A binder for this site on ADP-ribosylation factor-like protein 3 from Nephilidae had to cover nonpolar side chains spread over strands, loops and helices, while accommodating the polar and charged groups among them. Burying the former is generally favorable, whereas removing water from the latter carries a cost unless they find new partners.

Target sequence: MSILQSAVENKWSKACLIVGGCAVVGLSAYKFFSYYQKKNRLVDEGFEEIPVVDDSVKKIVVLGLKGTGKSTFISQLSKTPDNNKILRQGRINGLSILSLQCGSGMILNFAEMAGSESIRIYWSNLLQDTDLLIYLVDSTDEHRLADSVKELRIVTACDKLRNLRIIILANKQDLQNAASPKEVEAAFGIPELSNRIEVFPLEMPPDVDGIDQSLLKVKNTVIMTCMNK

Starting minibinder, 86 residues: DDEDDEDEEKEMKKEQVKVLKEIVKYLKKNKPRNKNLKKALESIEDFLNNMKDLDVVDDVFPAVMIILWKWQDYESLAEVKEEKKQ

Modelled complex:
């Protein structure tokens, strides 16, 4: 007993030193993040000497399971033939961003996050203070449709997100086995979600010149939704 | 209870760290205008490169996402303000 207890205590003492070292480094990063978060208003004040454009900056988060077309959607939004101005665009592994300025002066900041299982657990963090969620669904796979419903329910279960407006894009409508937008809407007909969602068809065939009308309709809907409220 | 679950969780944490490193590199490459953000990103990158305990990623990932989001807001506003001065 005492020999085993001594060995266990020594193992725990060494583990505590290793964890303590990592905790000190982690506390340093946490202090930087906490300081930066609390000083966000000071950084905003540093930019306040530059006039704020007309309305407000709208945050739009683009989510969906892996392979639903999120990055293609962001890319094609930047290519639409309209008078919206691209302020910034970037693609990194696991994340895409796009900033647009509408004719009204309103700024739309799109952020897309990867839909892999390892990253999905952080989706709710990205939705903090989000004005609009765009959620892409692969219309061609009933099993993945059920998974898409499950994951959206998980992400939006937080009380802070109960008033979040959601646009569901039933993507891949150009493919033969695609569920109709009404079938997709029925799958998302969960009471917690039904009055917060709107479903639109989307197709983005890779070898067609120009931008499909479904994308233009979605972009206009996003702009109108953000302007109206 | 499950040792197999620990191995799967460890692989997920490694992917999360890889994604974090890519985000930090992206933000540094785009030369954030705020000096404190730039210093914080350098510290986070050093931390990610030297960390041995993957569980800390659960605290770092959300914080980096907040930084990215605030960076996007500030840069888009700054771009508009620069254009208006012309």
């Amino acid at each position: 007993m005492s020999i085993l207890q001594s060995a266990v205590e020594n193992k725990w003492s060494k583990a505590c030193l290793i964890v303590g070292g990592c905790a000190v480094v982690g506390l340093s990063a946490y202090k930087f993040f906490s300081y930066y978060q609390k000083k966000n208003r000071l950084v905003d004040e540093g930019f306040e000497e530059i006039p704020v454009v007309d309305d407000s900056v709208k945050k739009i988060v683009v989510l969906g399971l892996k392979g639903t077309g999120k990055s293609t959607f962001i890319s094609q939004l930047s290519k639409t033939p309209d008078n919206n101005k691209i302020l910034r665009q970037g693609r990194i592994n696991g994340l895409s961003i796009l900033s647009l300025q509408c004719g009204s002066g309103m700024i739309l900041n799109f952020a897309e996050m990867a839909g892999s299982e390892s990253i999905r657990i952080y989706w709710s963090n990205l939705l903090q203070d989000t004005d609009l969620l765009i959620y892409l669904v692969d219309s061609t796979d009933e099993h993945r449709l059920a998974d898409s419903v499950k994951e959206l329910r998980i992400v939006t279960a937080c009380d802070k997100l109960r008033n979040l407006r959601i646009i569901i894009l039933a993507n891949k409508q150009d493919l033969q086995n695609a569920a109709s937008p009404k079938e997709v809407e029925a799958a998302f007909g969960i009471p917690e979600l039904s009055n917060r969602i709107e479903v639109f068809p989307l197709e983005m065939p890779p070898d067609v010149d120009g931008i499909d009308q479904s994308l233009l309709k979605v972009k206009n809907t996003v702009i109108m939704t953000c302007m109206n409220k | 209870d499950d040792e197999d679950d620990e191995d799967e969780e460890k692989e997920m944490k490694k992917e999360q760290v890889k994604v974090l490193k890519e985000i930090v590199k992206y933000l540094k490459k785009n030369k954030p205008r705020n000096k404190n953000l730039k210093k914080a990103l350098e510290s986070i990158e050093d931390f990610l490169n030297n960390m041995k305990d993957l569980d800390v990623v659960d605290d770092v990932f959300p914080a980096v996402m907040i930084i990215l989001w605030k960076w996007q807001d500030y840069e888009s506003l700054a771009e508009v303000k620069e254009e208006k001065k012309q």

All structures and outcomes described here came from computation, and none from measured binding. Each mutant of the binder was made from, and compared with, the best design so far, and its mutations were carried forward only if the prediction improved.

## Mutant 1

With p.Asn30Gln/p.Gln72Met, predicted affinity rose. In binder helix 3, Met72 still lay against target Ile97 and Asn109 but lacked glutamine's hydrogen bonds to target Ser99 and the Phe110 backbone. Binder position 30, in helix 1, lost its hydrogen bond to target Arg88. The pose shifted, and binder Glu22 and Trp69 gained contacts with target Asn93 and Asn109, respectively. Methionine may have suited the partly nonpolar strand surface, although neither mutation was tested alone. Both were carried forward.

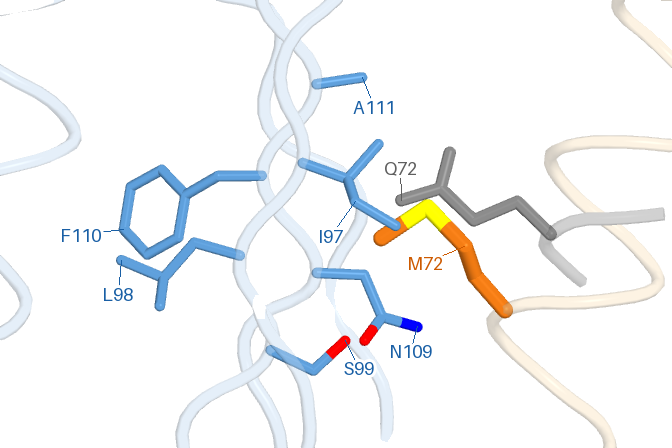
Binder p.Gln72Met near target Ile97, Ser99, Asn109 and Phe110, with the old side chain gray, the new one orange and target residues blue. Only one of the repeated predictions is pictured each time, with dashes for its possible hydrogen bonds; the discussion ignores those that don't recur across predictions.

## Mutant 2

The pair p.Asn36Lys/p.Glu83Gln was predicted to be neutral. Binder position 36, in helix 2, previously had no stable partner and now reached target Gly46. Binder Gln83, being uncharged, gave up glutamate's salt bridge to target Lys85. These effects may have been small or mutually offsetting.

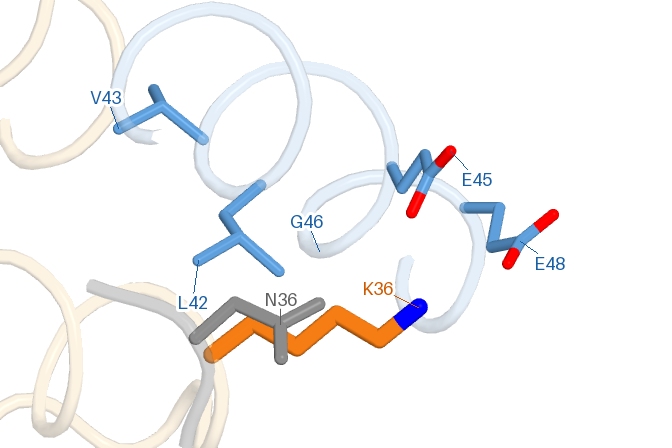
Binder p.Asn36Lys near target Leu42, Glu45 and Gly46.

## Mutant 3

Predicted affinity held steady with p.Val64Thr/p.Glu83Arg. Binder position 64 had no lasting target contact before or after. Reversing the charge at binder position 83 exchanged the salt bridge to target Lys85 for one to Asp55, with hydrogen bonds to target Gln101 and the Asp54 and Gly105 backbones. Losses in the shifted pose, including the hydrogen bond from binder Asp73 to target Asn109, possibly cancelled these gains.

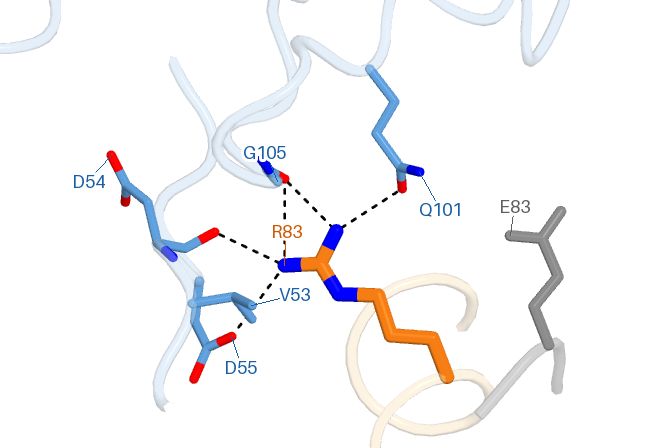
Binder p.Glu83Arg near target Asp54, Asp55, Gln101 and Gly105, with the old binder superimposed on the new pose.

## Mutant 4

After p.Asn36Lys/p.Met65Asn, the modelled interface was about as good as before. Binder Lys36 found no consistent partner this time. The shorter, polar Asn65 of binder helix 3 met target Leu126 in place of Met113, while binder Glu22 and Ile23 lost their contacts with target Asn93 and Ile92 as the pose moved. Methionine thus appeared dispensable here.

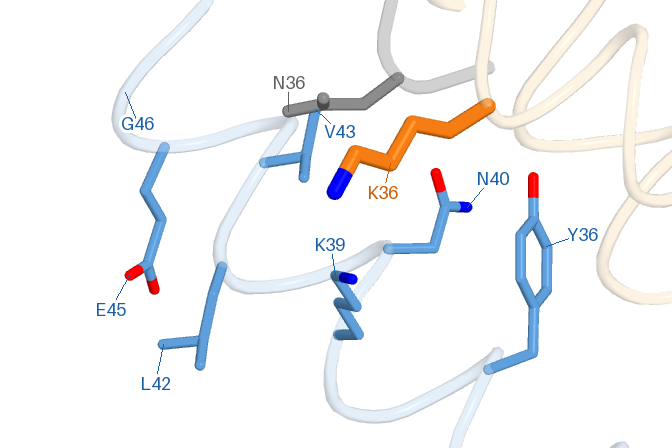
Binder p.Asn36Lys near target Tyr36, Lys39, Leu42 and Gly46.

## Mutant 5

The modelled interface improved with p.Leu54Pro/p.Leu77Ile. Binder position 54 made no persistent target contact as either residue, and binder Ile77 rested on target Val57 as leucine had, so the direct contacts did not explain the gain. Elsewhere, binder Met65 added packing against target Asn125 and Leu126, and binder Trp69 against target Thr130, although binder Phe61 left target Ile119. Proline's restricted backbone or isoleucine's branching may have adjusted how helix 3 sat. Both mutations were retained.

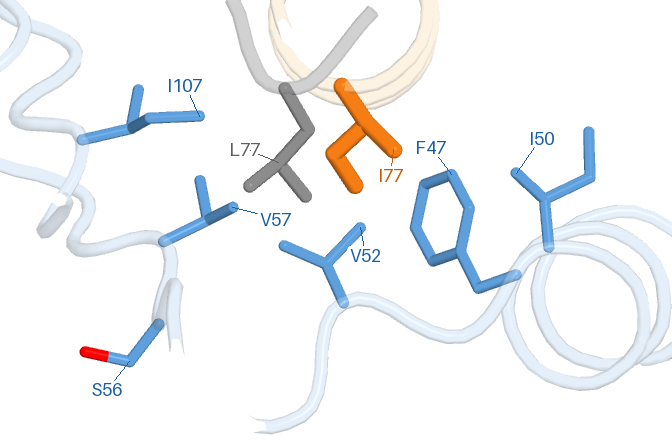
Binder p.Leu77Ile near target Val52, Val57 and Ile107.

## Mutant 6

Introducing p.Val17Leu/p.Asn36Lys left predicted affinity essentially unchanged. Neither side chain at binder position 17 engaged the target steadily. Binder Asn36 had grazed target Leu42, whereas lysine settled against target Gly46. The pose moved, and binder Ser76 lost its hydrogen bond to target Arg88.

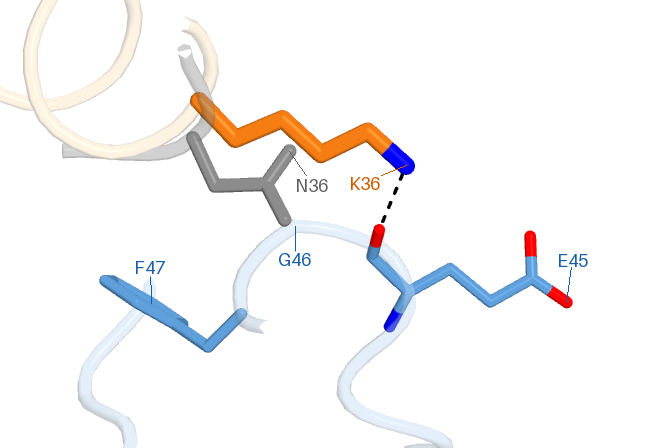
Binder p.Asn36Lys near target Glu45, Gly46 and Phe47, with the old binder superimposed on the new pose.

## Mutant 7

The combination p.Met65Leu/p.Glu79Asp was predicted to be neutral. Binder Leu65 covered the same target residues as methionine (Met113, Asn125 and Leu126), and binder Asp79 kept the salt bridge to target Arg88. Preserving nonpolar character at one position and negative charge at the other probably explained the tolerance.

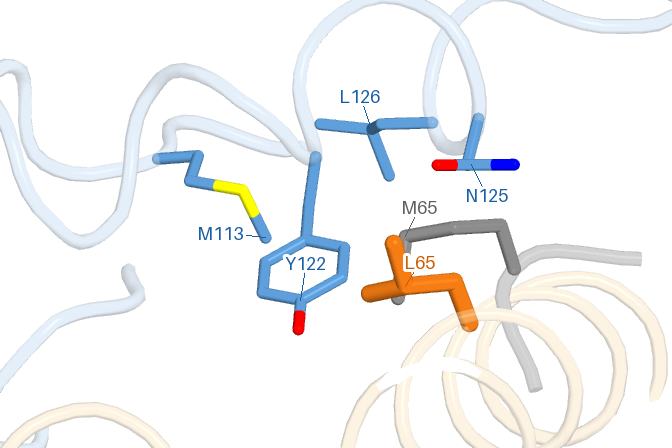
Binder p.Met65Leu near target Met113, Tyr122, Asn125 and Leu126.

## Mutant 8

Predicted affinity fell sharply with p.Lys81Ile/p.Lys84Leu. Neither lysine, near the end of binder helix 3, had held a stable target contact, and the mutant could not be placed reliably, so contacts offered no explanation. Replacing presumably exposed charges with nonpolar groups may have disturbed the helix or favored competing arrangements.

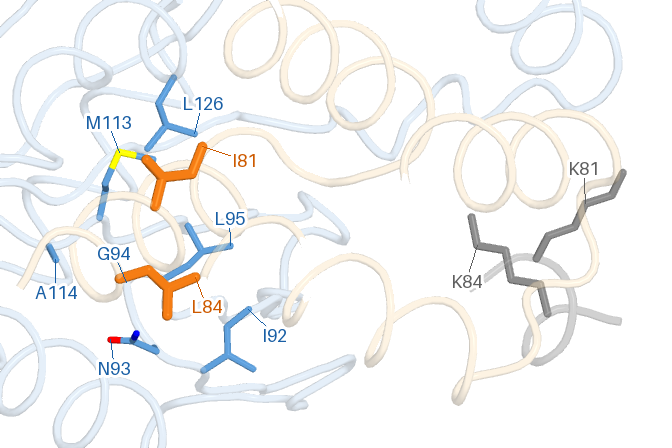
Binder p.Lys81Ile/p.Lys84Leu superimposed on the earlier design's pose, with target Ile92, Leu95, Met113 and Leu126 drawn.

## Mutant 9

With p.Gln16Ala/p.Asn36Lys, the modelled interface neither improved nor deteriorated appreciably. Binder Ala16, in helix 1, still touched target Tyr122 but lost glutamine's hydrogen bonds to that residue and the target Ser118 backbone. Binder Lys36 only brushed target Glu45. The lost bonds may have been worth little more than bonds to water.

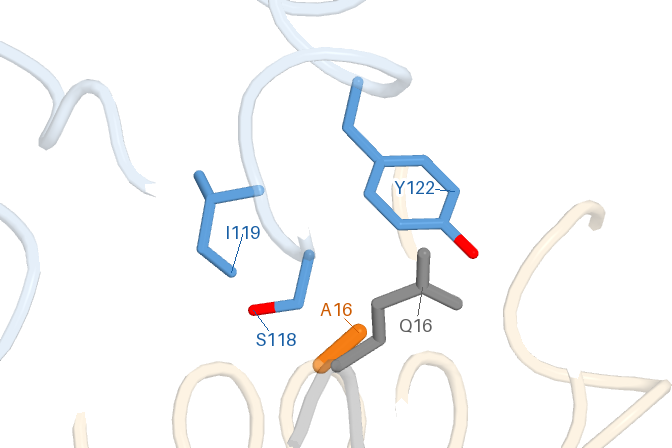
Binder p.Gln16Ala near target Ser118, Ile119 and Tyr122, with the old binder superimposed on the new pose.

## Mutant 10

Little change in predicted affinity followed p.Glu75Asp/p.Glu83Gln. Binder Asp75 formed a salt bridge with target Arg88, against which glutamate had merely packed, while binder Gln83 lost the bridge to target Lys85. One ion pair may have replaced the other, or neither contributed much.

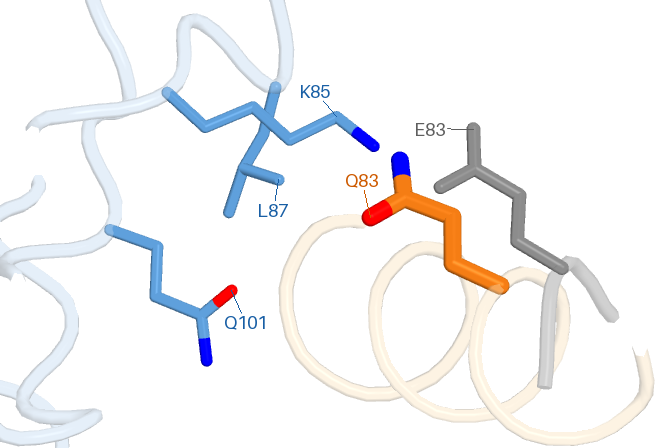
Binder p.Glu83Gln near target Lys85, Leu87 and Gln101.

## Mutant 11

The mutations p.Met65Leu/p.Glu83Gln were together predicted to be neutral. Binder Leu65 again preserved packing against target Met113, Asn125 and Leu126, and binder Gln83 only skimmed target Lys85. Repeated tolerance of glutamine with different accompanying mutations suggested that this salt bridge mattered little.

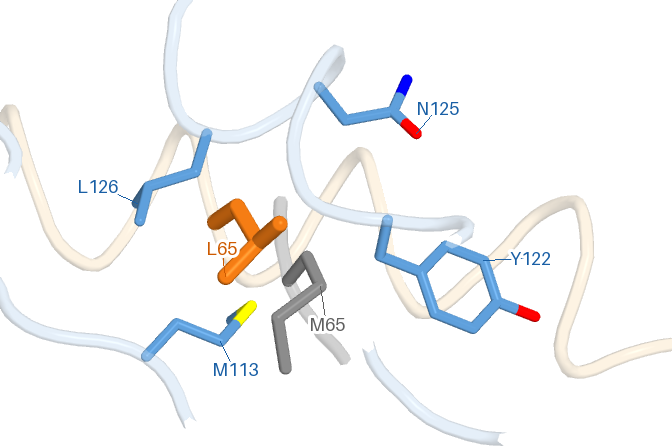
Binder p.Met65Leu beside target Met113, Tyr122, Asn125 and Leu126.

## Mutant 12

The modelled interface deteriorated with p.Ile66Leu/p.Ser76Asn. Binder position 66 had no regular partner in either form. Binder Asn76 kept serine's hydrogen bonds to target Arg88 and Asn109, added one to Ser99, and packed against target Leu87 instead of Ile107. In the shifted pose, however, binder Met65 lost target Asn125, and binder Trp69 lost target Thr130 and its hydrogen bond to the Leu126 backbone. The larger asparagine may have displaced helix 3, although an effect of binder Leu66 could not be excluded.

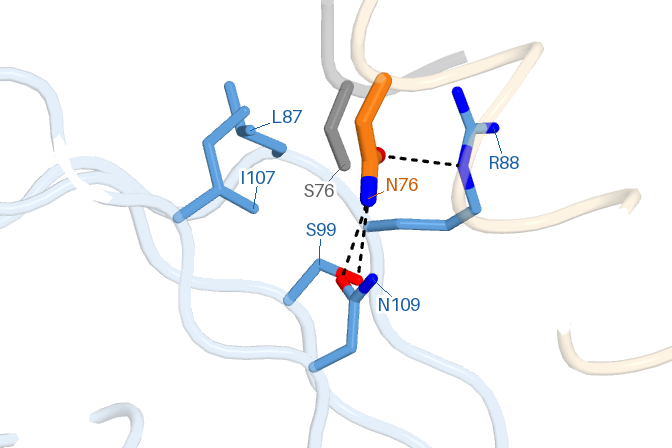
Binder p.Ser76Asn near target Leu87, Arg88, Ser99, Ile107 and Asn109.

## Mutant 13

The pair p.Phe61Asp/p.Glu75Asp was predicted to be strongly deleterious, and no dependable pose emerged. Binder Phe61 had rested against target Met113 and Tyr122, and binder Glu75 against target Arg88. Because p.Glu75Asp was tolerated in mutant 10, the likelier cause was replacing an aromatic ring with a carboxylate at a largely nonpolar patch.

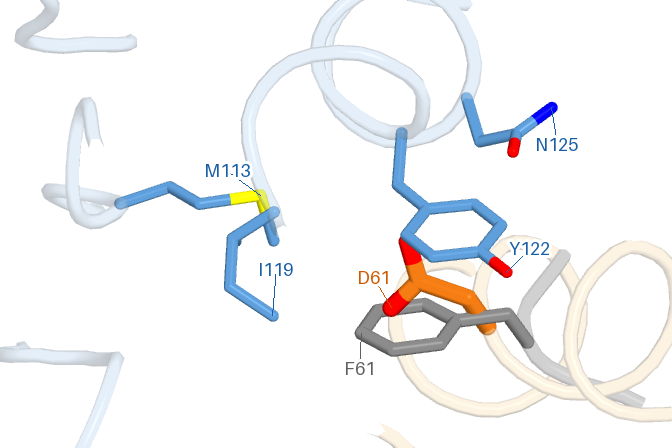
Binder p.Phe61Asp superimposed on the earlier design's pose, near target Met113, Ile119 and Tyr122.

## Mutant 14

Predicted affinity stayed about level with p.Asn36Gln/p.Glu83Asp. The longer binder Gln36 made fuller contact with target Leu42, and binder Asp83 preserved the salt bridge to target Lys85 with less packing. As with lysine, extra contact from binder position 36 brought no evident benefit.

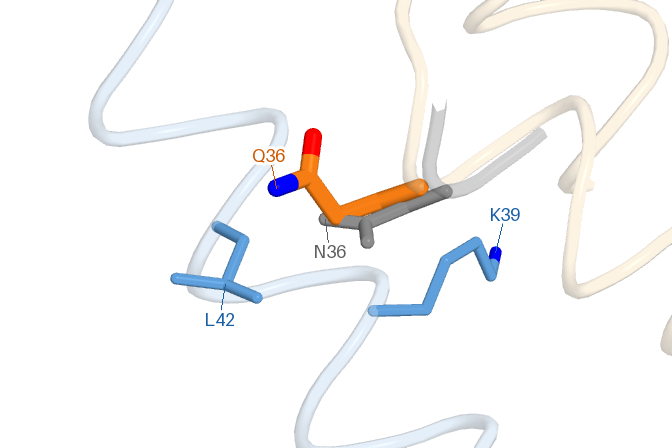
Binder p.Asn36Gln near target Lys39 and Leu42.

## Mutant 15

With p.Ile44Pro/p.Glu79Val, predicted affinity fell steeply, and the binder's placement became uncertain. Binder Ile44 had lacked a steady target partner, but proline, having no backbone amide hydrogen, may have disrupted helix 2. Valine at binder position 79 also removed the charge that had paired with target Arg88. The two effects could not be separated.

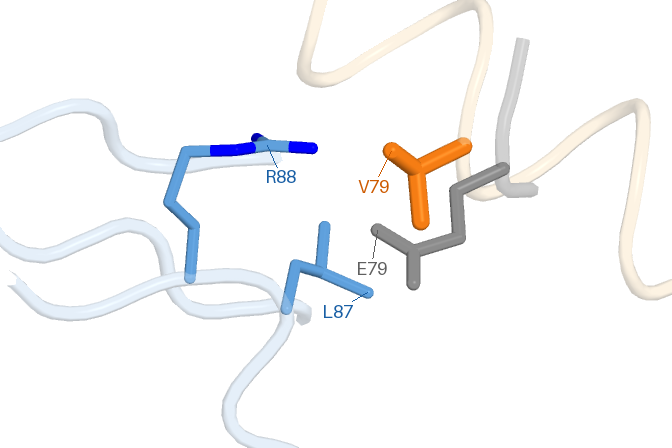
Binder p.Glu79Val superimposed on the earlier design's pose, near target Leu87 and Arg88.

## Final design and target preferences

The best design overall was mutant 5, carrying p.Asn30Gln/p.Leu54Pro/p.Gln72Met/p.Leu77Ile. Its interface was modelled with confidence and was predicted to be far better than that of the starting design.

Final sequence: DDEDDEDEEKEMKKEQVKVLKEIVKYLKKQKPRNKNLKKALESIEDFLNNMKDPDVVDDVFPAVMIILWKWMDYESIAEVKEEKKQ

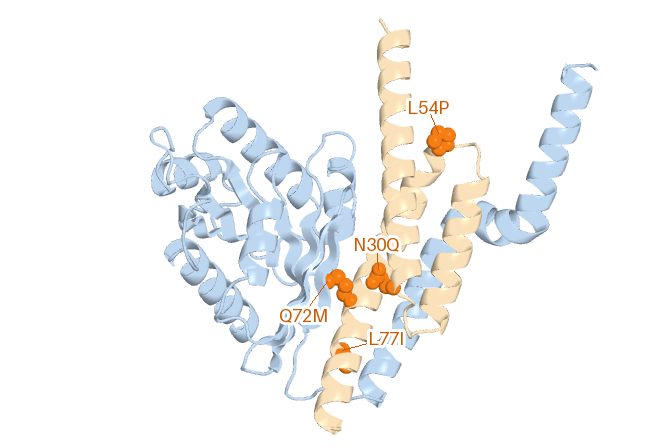
The whole final complex, with the target pale blue, the binder pale orange and side chains differing from the start as orange spheres.

The predictions favored an interface carried by aromatic and nonpolar side chains on binder helix 3: Phe61 and Met65 around target Met113, Leu68 on target Leu95, Trp69 on target Val61, Ala111 and Leu126, Trp71 and Met72 on target Ile97, and Ile77 and Val80 on neighboring strand residues. Binder Val19, Ile23 and Tyr26 extended this surface from helix 1. Among polar groups, the favored design placed a small Ser76 by target Arg88 and Asn109, and acidic residues at binder positions 73 and 79 opposite target Lys59 and Arg88. Many of these positions were never varied, and the retained mutations were supported only as pairs.

Binder positions 16, 36, 65 and 83 tolerated the substitutions tried, and extra hydrogen bonds did not reliably raise predicted affinity. With the same caution about paired mutations, the predictions favored avoiding a charge at binder position 61, a larger residue at 76, proline within helix 2, loss of the acid at 79, and nonpolar replacements for Lys81 and Lys84.